Designing a minibinder for NHP2-like protein 1

A histidine sits in the middle of the site on NHP2-like protein 1, offering one ring for both packing and hydrogen bonding, with leucines and charged side chains nearby on the same helix. The binder is a three-helix protein of 63 residues. All structures and binding effects here are computed, not measured, and may be mistaken.

Target sequence: MTEPEVNPKAYPLADATLTKTILDLVQQASNYKQLRKGANEATKTLNRGISEFIVMAADAEPLEIILHLPLLCEDKNVPYVFVRSKQALGRACGVSRPVIATSVTIKEGSQLKPQIQSVQMAIERLLV

Starting binder: GEFRRQAEKAARILYRLLELFEADREEARRLADRAVEEAGPEEDEADIIIRRQAEMLEIIRRQ

Computed backbone of the complex, before any changes:
């Protein structure tokens, strides 16, 4: 509301500008069938090595249910980032319910590659 | 590869997460041990992590 609370373990957190860029890209990834939705699906994409980056929602309740994802991403060298709102992430995914984690997946020849690379670089600057 | 290797990778993730929450080390070790011991031959690292989340959350909540 006037002062949203963000769990400090929801790190790194995208600012408003980066959040909009990420959510627009998530929506495009959904349209190009390069998106997997849900914490379980995201976990599987990391294990299979097919994830370009992971987006999580900082207001997941409880947050602990998705915190294995940062650890897996670090092990597999996949960029990851939190946005503030599971409702906004759900809308970007094209569903009418909140989404607490997504994976933008690898697709050879994807038209989204430049935008994906730009987001990956922006996320990597946050993680340093 | 070998299902035991997958189980050991999952156990390490679960233990590291419990360590991040400063969970009791004996409970964290027991969960990690169960993850290896009870893994099925068709479960990969992701399957095992997903299956153990309820136990992990209970341990965290008791802190």

At the start, binder helix 1 lays I13, R16, L17 and F21 along the target's L67, H68 and L71, with R16 also pairing with target D75. From binder helix 3, E45 pairs with target K76, Q53 hydrogen-bonds to target H68 and the I65 backbone, and A46, I49, I50, L57 and I60 supply packing. Each step mutates the working design, the best binder so far.

Step 1. The binder bearing Y15R/A35V/E45V is predicted to stick to the target far worse than the working design. No reliable bound arrangement emerges. Binder Y15 and A35 have no lasting target contact, so the salt bridge from E45 to target K76 is the obvious suspect, though the three effects cannot be separated here.

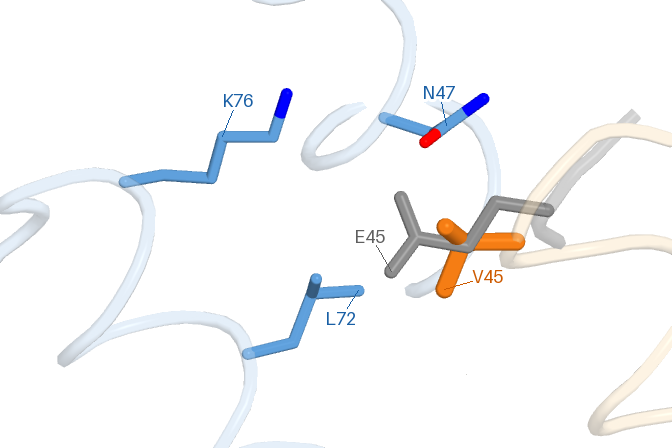
E45V near target N47, L72 and K76, with the old side chain gray, the new one orange and target residues blue. The close-ups each come from a single predicted structure, whose polar contacts are dashed; the text follows the consensus of the predictions, so the two can differ.

Step 2. R16H/D44G/A46Y gives a far looser binder in the model, again without a dependable placement. Originally, binder R16 pairs with target D75, D44 hydrogen-bonds to target N47, and A46 nestles against target T43, K44 and N47. Lost polar contacts or a tyrosine crowding an alanine's space could each be responsible.

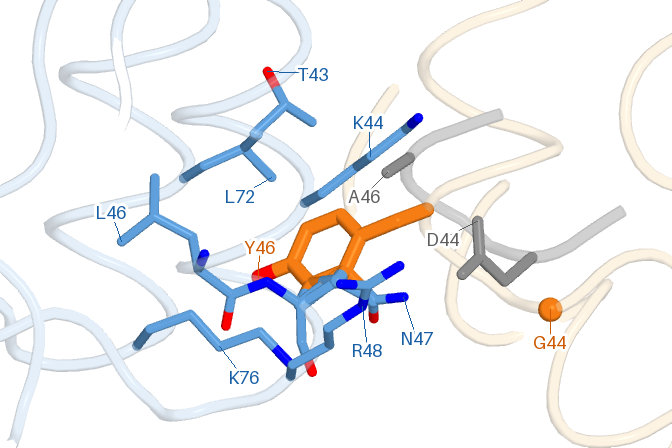
A46Y and D44G near target T43, K44 and N47.

Step 3. For E45V alone, the computed result is a large loss in binding. Valine cannot replace the carboxylate that pairs with target K76, and the binder finds no convincing position. This mutation is enough to account for step 1, which leaves its two companions unjudged.

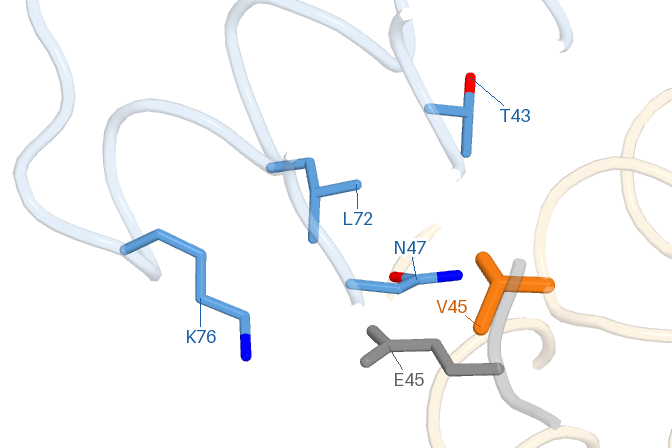
E45V beside target T43, N47, L72 and K76.

Step 4. With L20N/E45A/L57R, the binder is expected to bind much less readily. Its placement is uncertain. The bridge to target K76 is again removed, while arginine replaces a leucine resting on target E64 and I65. Binder L20 only grazes target K9 to begin with. The blame cannot be divided, and the starting binder stays.

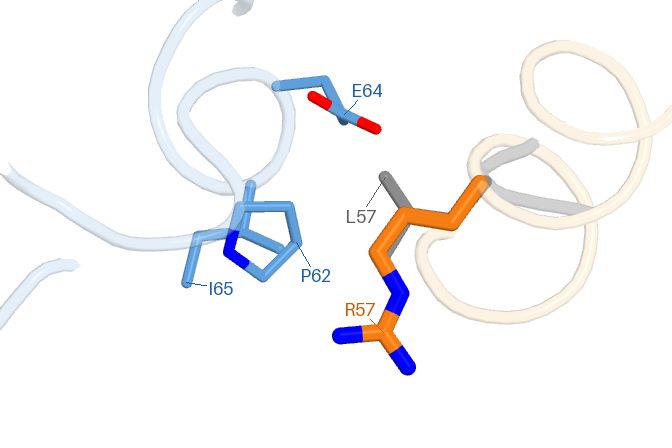
L57R near target P62, E64 and I65.

Step 5. According to the model, D24P likely has little effect on binding. Neither residue holds a contact with the target, and this binder loop appears to tolerate proline's restricted backbone. The mutation is not kept.

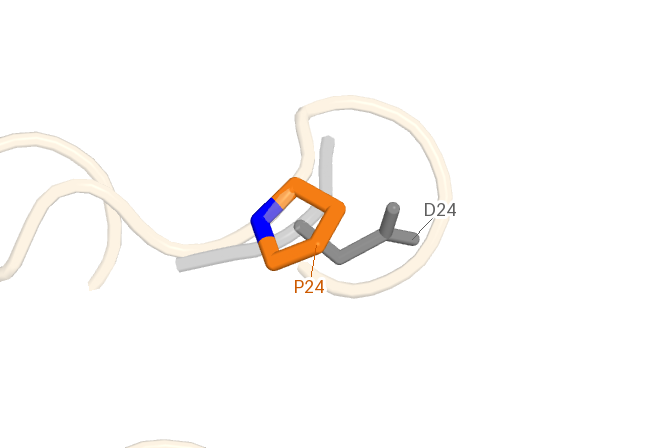
D24P, with no target residue close enough to draw.

Step 6. If the binder carries L17V, it is predicted to bind more strongly. Leucine lies against target L67, H68 and L71, whereas the shorter valine touches just H68. Meanwhile, binder I13 gains contact with target H68, and binder I50 with target K44. Less bulk may let the neighboring side chains settle closer. L17V joins the working design.

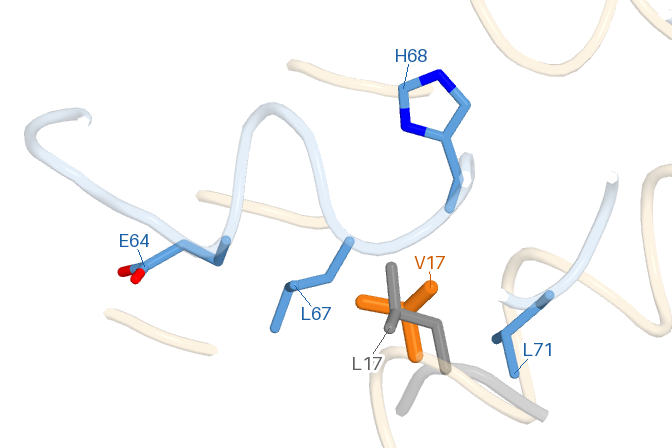
L17V facing target E64, L67, H68 and L71.

Step 7. The binder bearing E45V on this new background sticks far worse in the prediction. Binder E45 lies near the like-charged target D75, but any relief from removing that repulsion seems outweighed by losing the K76 bridge. Valine only brushes target N47 and L72. Binder R12 also loses a bridge to target D75, and binder I49 and I50 lose their packing on target L72 and T43, respectively.

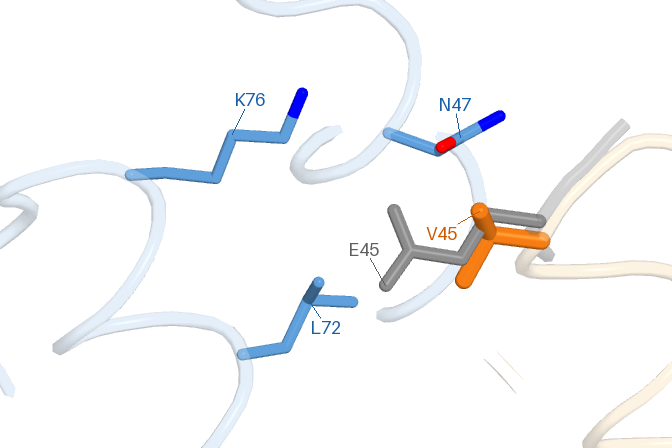
E45V alongside target N47, L72 and K76.

Step 8. F3H/L20M/R29E yields a tighter predicted binder. Where binder L20 skims target K9 and L71, the long, flexible methionine rests on target L67 and L71. Positions 3 and 29 stay clear of the target, and the bridge from binder R12 to target D75 drops out. The added packing is a plausible cause, but the gain belongs to the set, and all three mutations are carried forward.

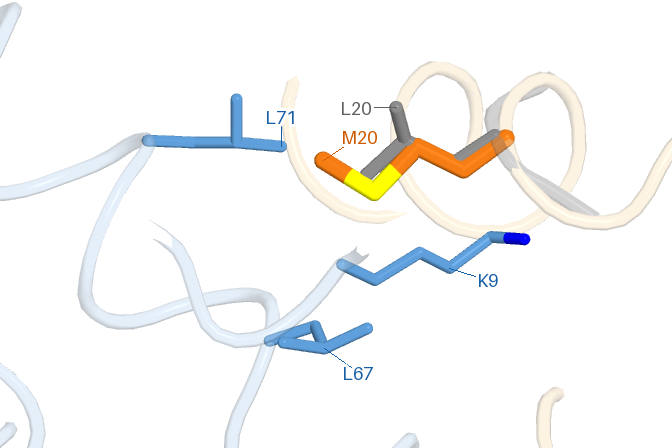
L20M with target K9, L67 and L71.

Step 9. For A35V, the modelled result is a gain over the working design. This position on binder helix 2 has no steady target contact before or after, yet binder R12 recovers its bridge to target D75. Valine might adjust how the binder's helices pack, but the contacts do not establish why it helps. A35V is kept.

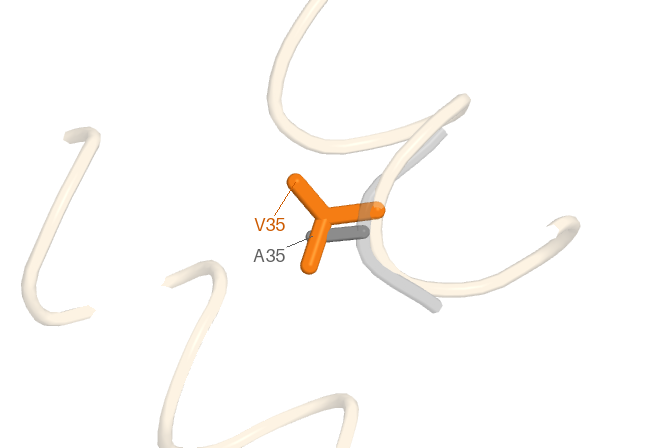
A35V, with no target residue within drawing range.

Step 10. With R12Q/I13L/I50E, the binder is expected to bind far less readily. Q12 gives up the bridge to target D75, and L13 keeps target H68 and L71 but loses L72. E50 hydrogen-bonds to target N40 but abandons the isoleucine's packing on T43 and K44. Binder R16 and D44 lose their links to target E74 and N47, and new contacts from binder M20, E45 and A46 do not compensate. Thinner hydrophobic packing may matter, though no mutation is isolated.

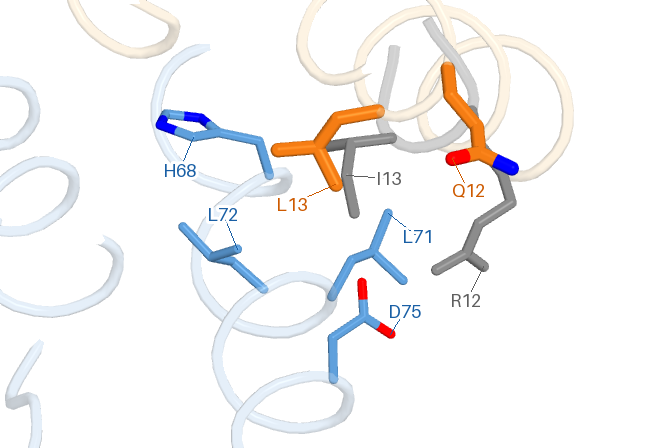
I13L and R12Q near target H68, L71, L72 and D75.

Step 11. The model says Q53L likely diminishes binding a great deal. The glutamine hydrogen-bonds to target H68 and the I65 backbone while also packing on I65. Leucine merely leans on H68. A side chain of similar size without the amide apparently leaves those polar groups unpartnered, and Q53 stays.

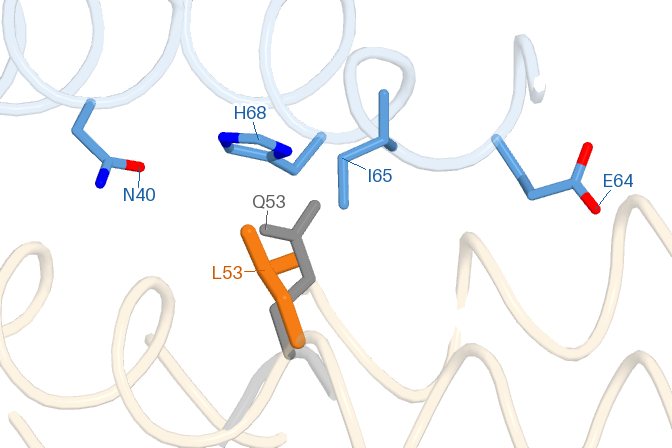
Q53L among target N40, E64, I65 and H68.

Step 12. Given I13F/D44Q/E45Y, the binder is predicted to bind much less strongly, with no trustworthy arrangement on the target. The mutations put a bulky ring where isoleucine meets target H68, L71 and L72, lengthen the partner of target N47, and remove the charge facing target K76. The lost charge could suffice, so this says little about the other two.

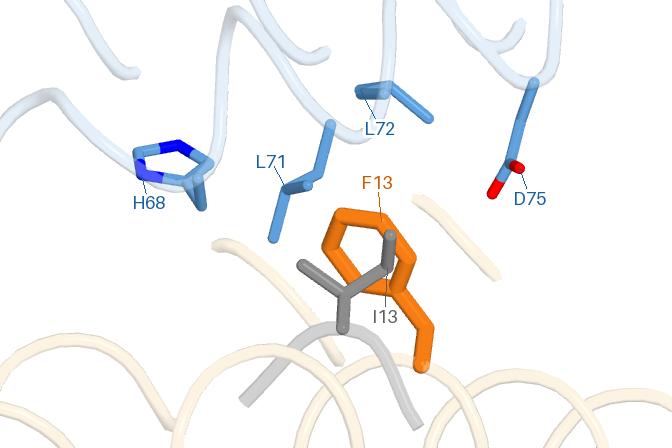
I13F against target H68, L71, L72 and D75.

Step 13. The binder bearing M20Q is computed to stick about as well as the working design. Methionine's packing on target L67 and L71 gives way to a backbone hydrogen bond with target K9. Either the exchange is roughly even or that packing matters less than step 8 suggests. M20 remains.

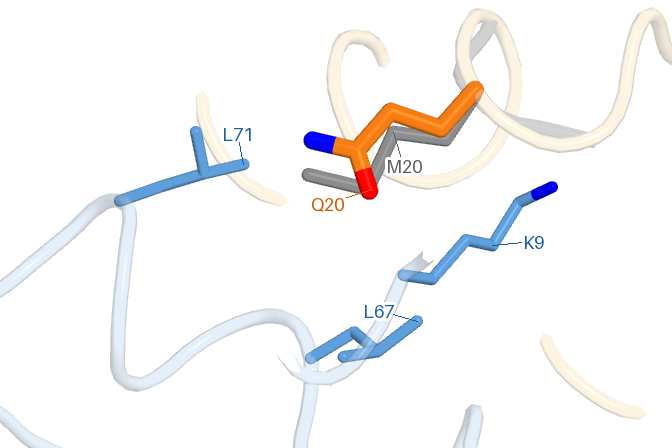
M20Q near target K9, L67 and L71.

Step 14. E45V, now on the design from step 9, gives a looser predicted binder, although the drop is smaller than before. The bridge to target K76 disappears, and valine hardly reaches target N47. Binder R12 and R16 lose their salt bridges too, while the binder's own K9 pairs with target D75, perhaps softening the loss. E45 is retained.

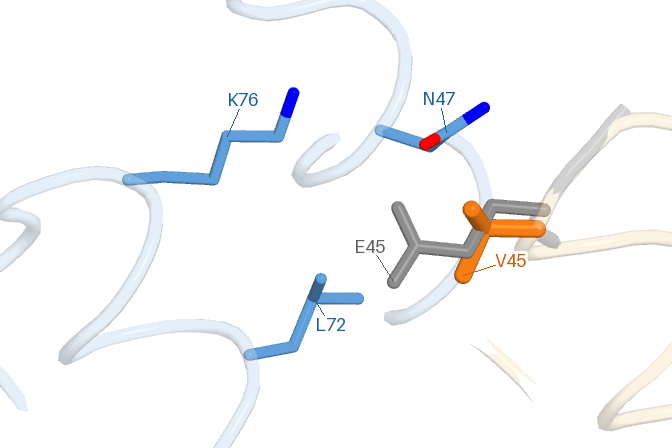
E45V next to target N47, L72 and K76.

Step 15. For D44N/E45L/Q53T, the predicted result is a large loss, and the model cannot place the binder with confidence. Two neighboring acids become neutral, including the partner of target K76, and threonine is probably too short to span target H68 and the I65 backbone. This agrees with the single mutations at 45 and 53 without apportioning the damage.

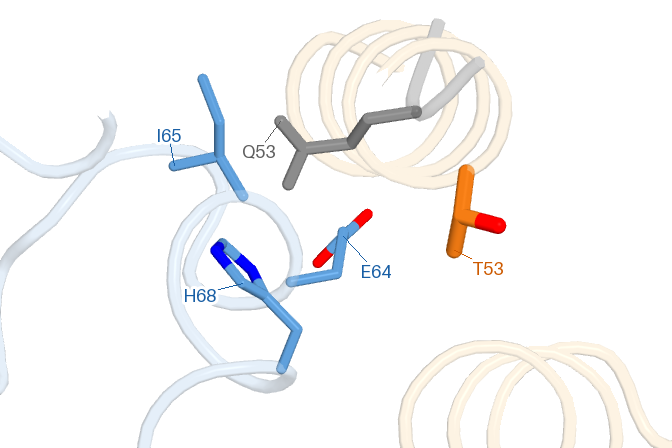
Q53T laid onto the earlier design's pose, near target E64, I65 and H68.

Step 16. With I13V, the binder is expected to bind about as before. Valine still covers target H68 and L71 but no longer reaches L72, and binder R12 loses its bridge to target D75. Both contacts also vanish in step 10, so their loss alone is unlikely to explain that result. I13 stays.

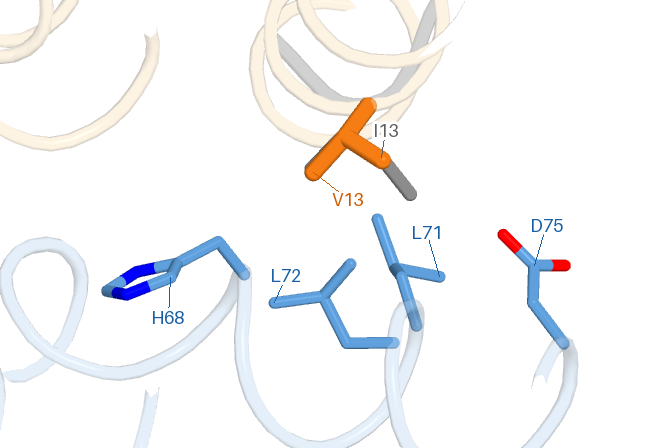
I13V facing target H68, L71, L72 and D75.

Step 17. From the model, R16M likely leaves binding about unchanged. Methionine preserves the packing on target L71 but cannot form arginine's bridges to target E74 and D75. These charges may add little, possibly because water competes for them or because binder R12 still serves D75. The mutation is not adopted.

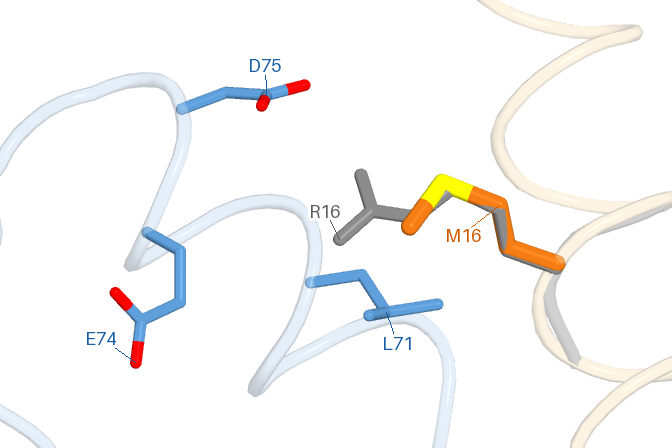
R16M beside target L71, E74 and D75.

The best design is the one from step 9, carrying F3H/L17V/L20M/R29E/A35V. It is predicted to bind far better than the start, and its interface is modelled with confidence.

Final binder: GEHRRQAEKAARILYRVLEMFEADREEAERLADRVVEEAGPEEDEADIIIRRQAEMLEIIRRQ

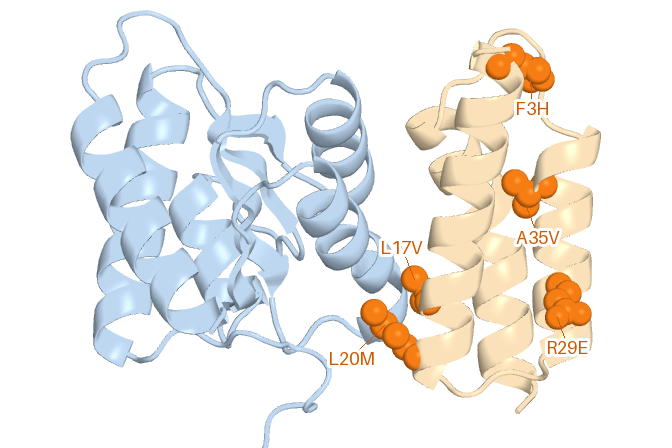
The final complex, with the target pale blue, the binder pale orange and the side chains that differ from the start as orange spheres.

For this target, the predictions most clearly favor two polar residues on binder helix 3: glutamate at 45 to pair with target K76, and glutamine at 53 to hydrogen-bond with target H68 and the I65 backbone. Hydrophobic replacements at either position are the changes to avoid.

Over target L67, H68 and L71, the predictions favor modest aliphatic side chains, with valine ahead of leucine at binder position 17 and either isoleucine or valine at 13. Position 20 accepts methionine or glutamine, and away from the interface valine beats alanine at 35. The bridges from binder R12 and R16 to the target's acids look individually dispensable. Binder F21, D44, A46, I49, I50, L57 and I60 complete the interface, but none is tested alone, so keeping them is a cautious default.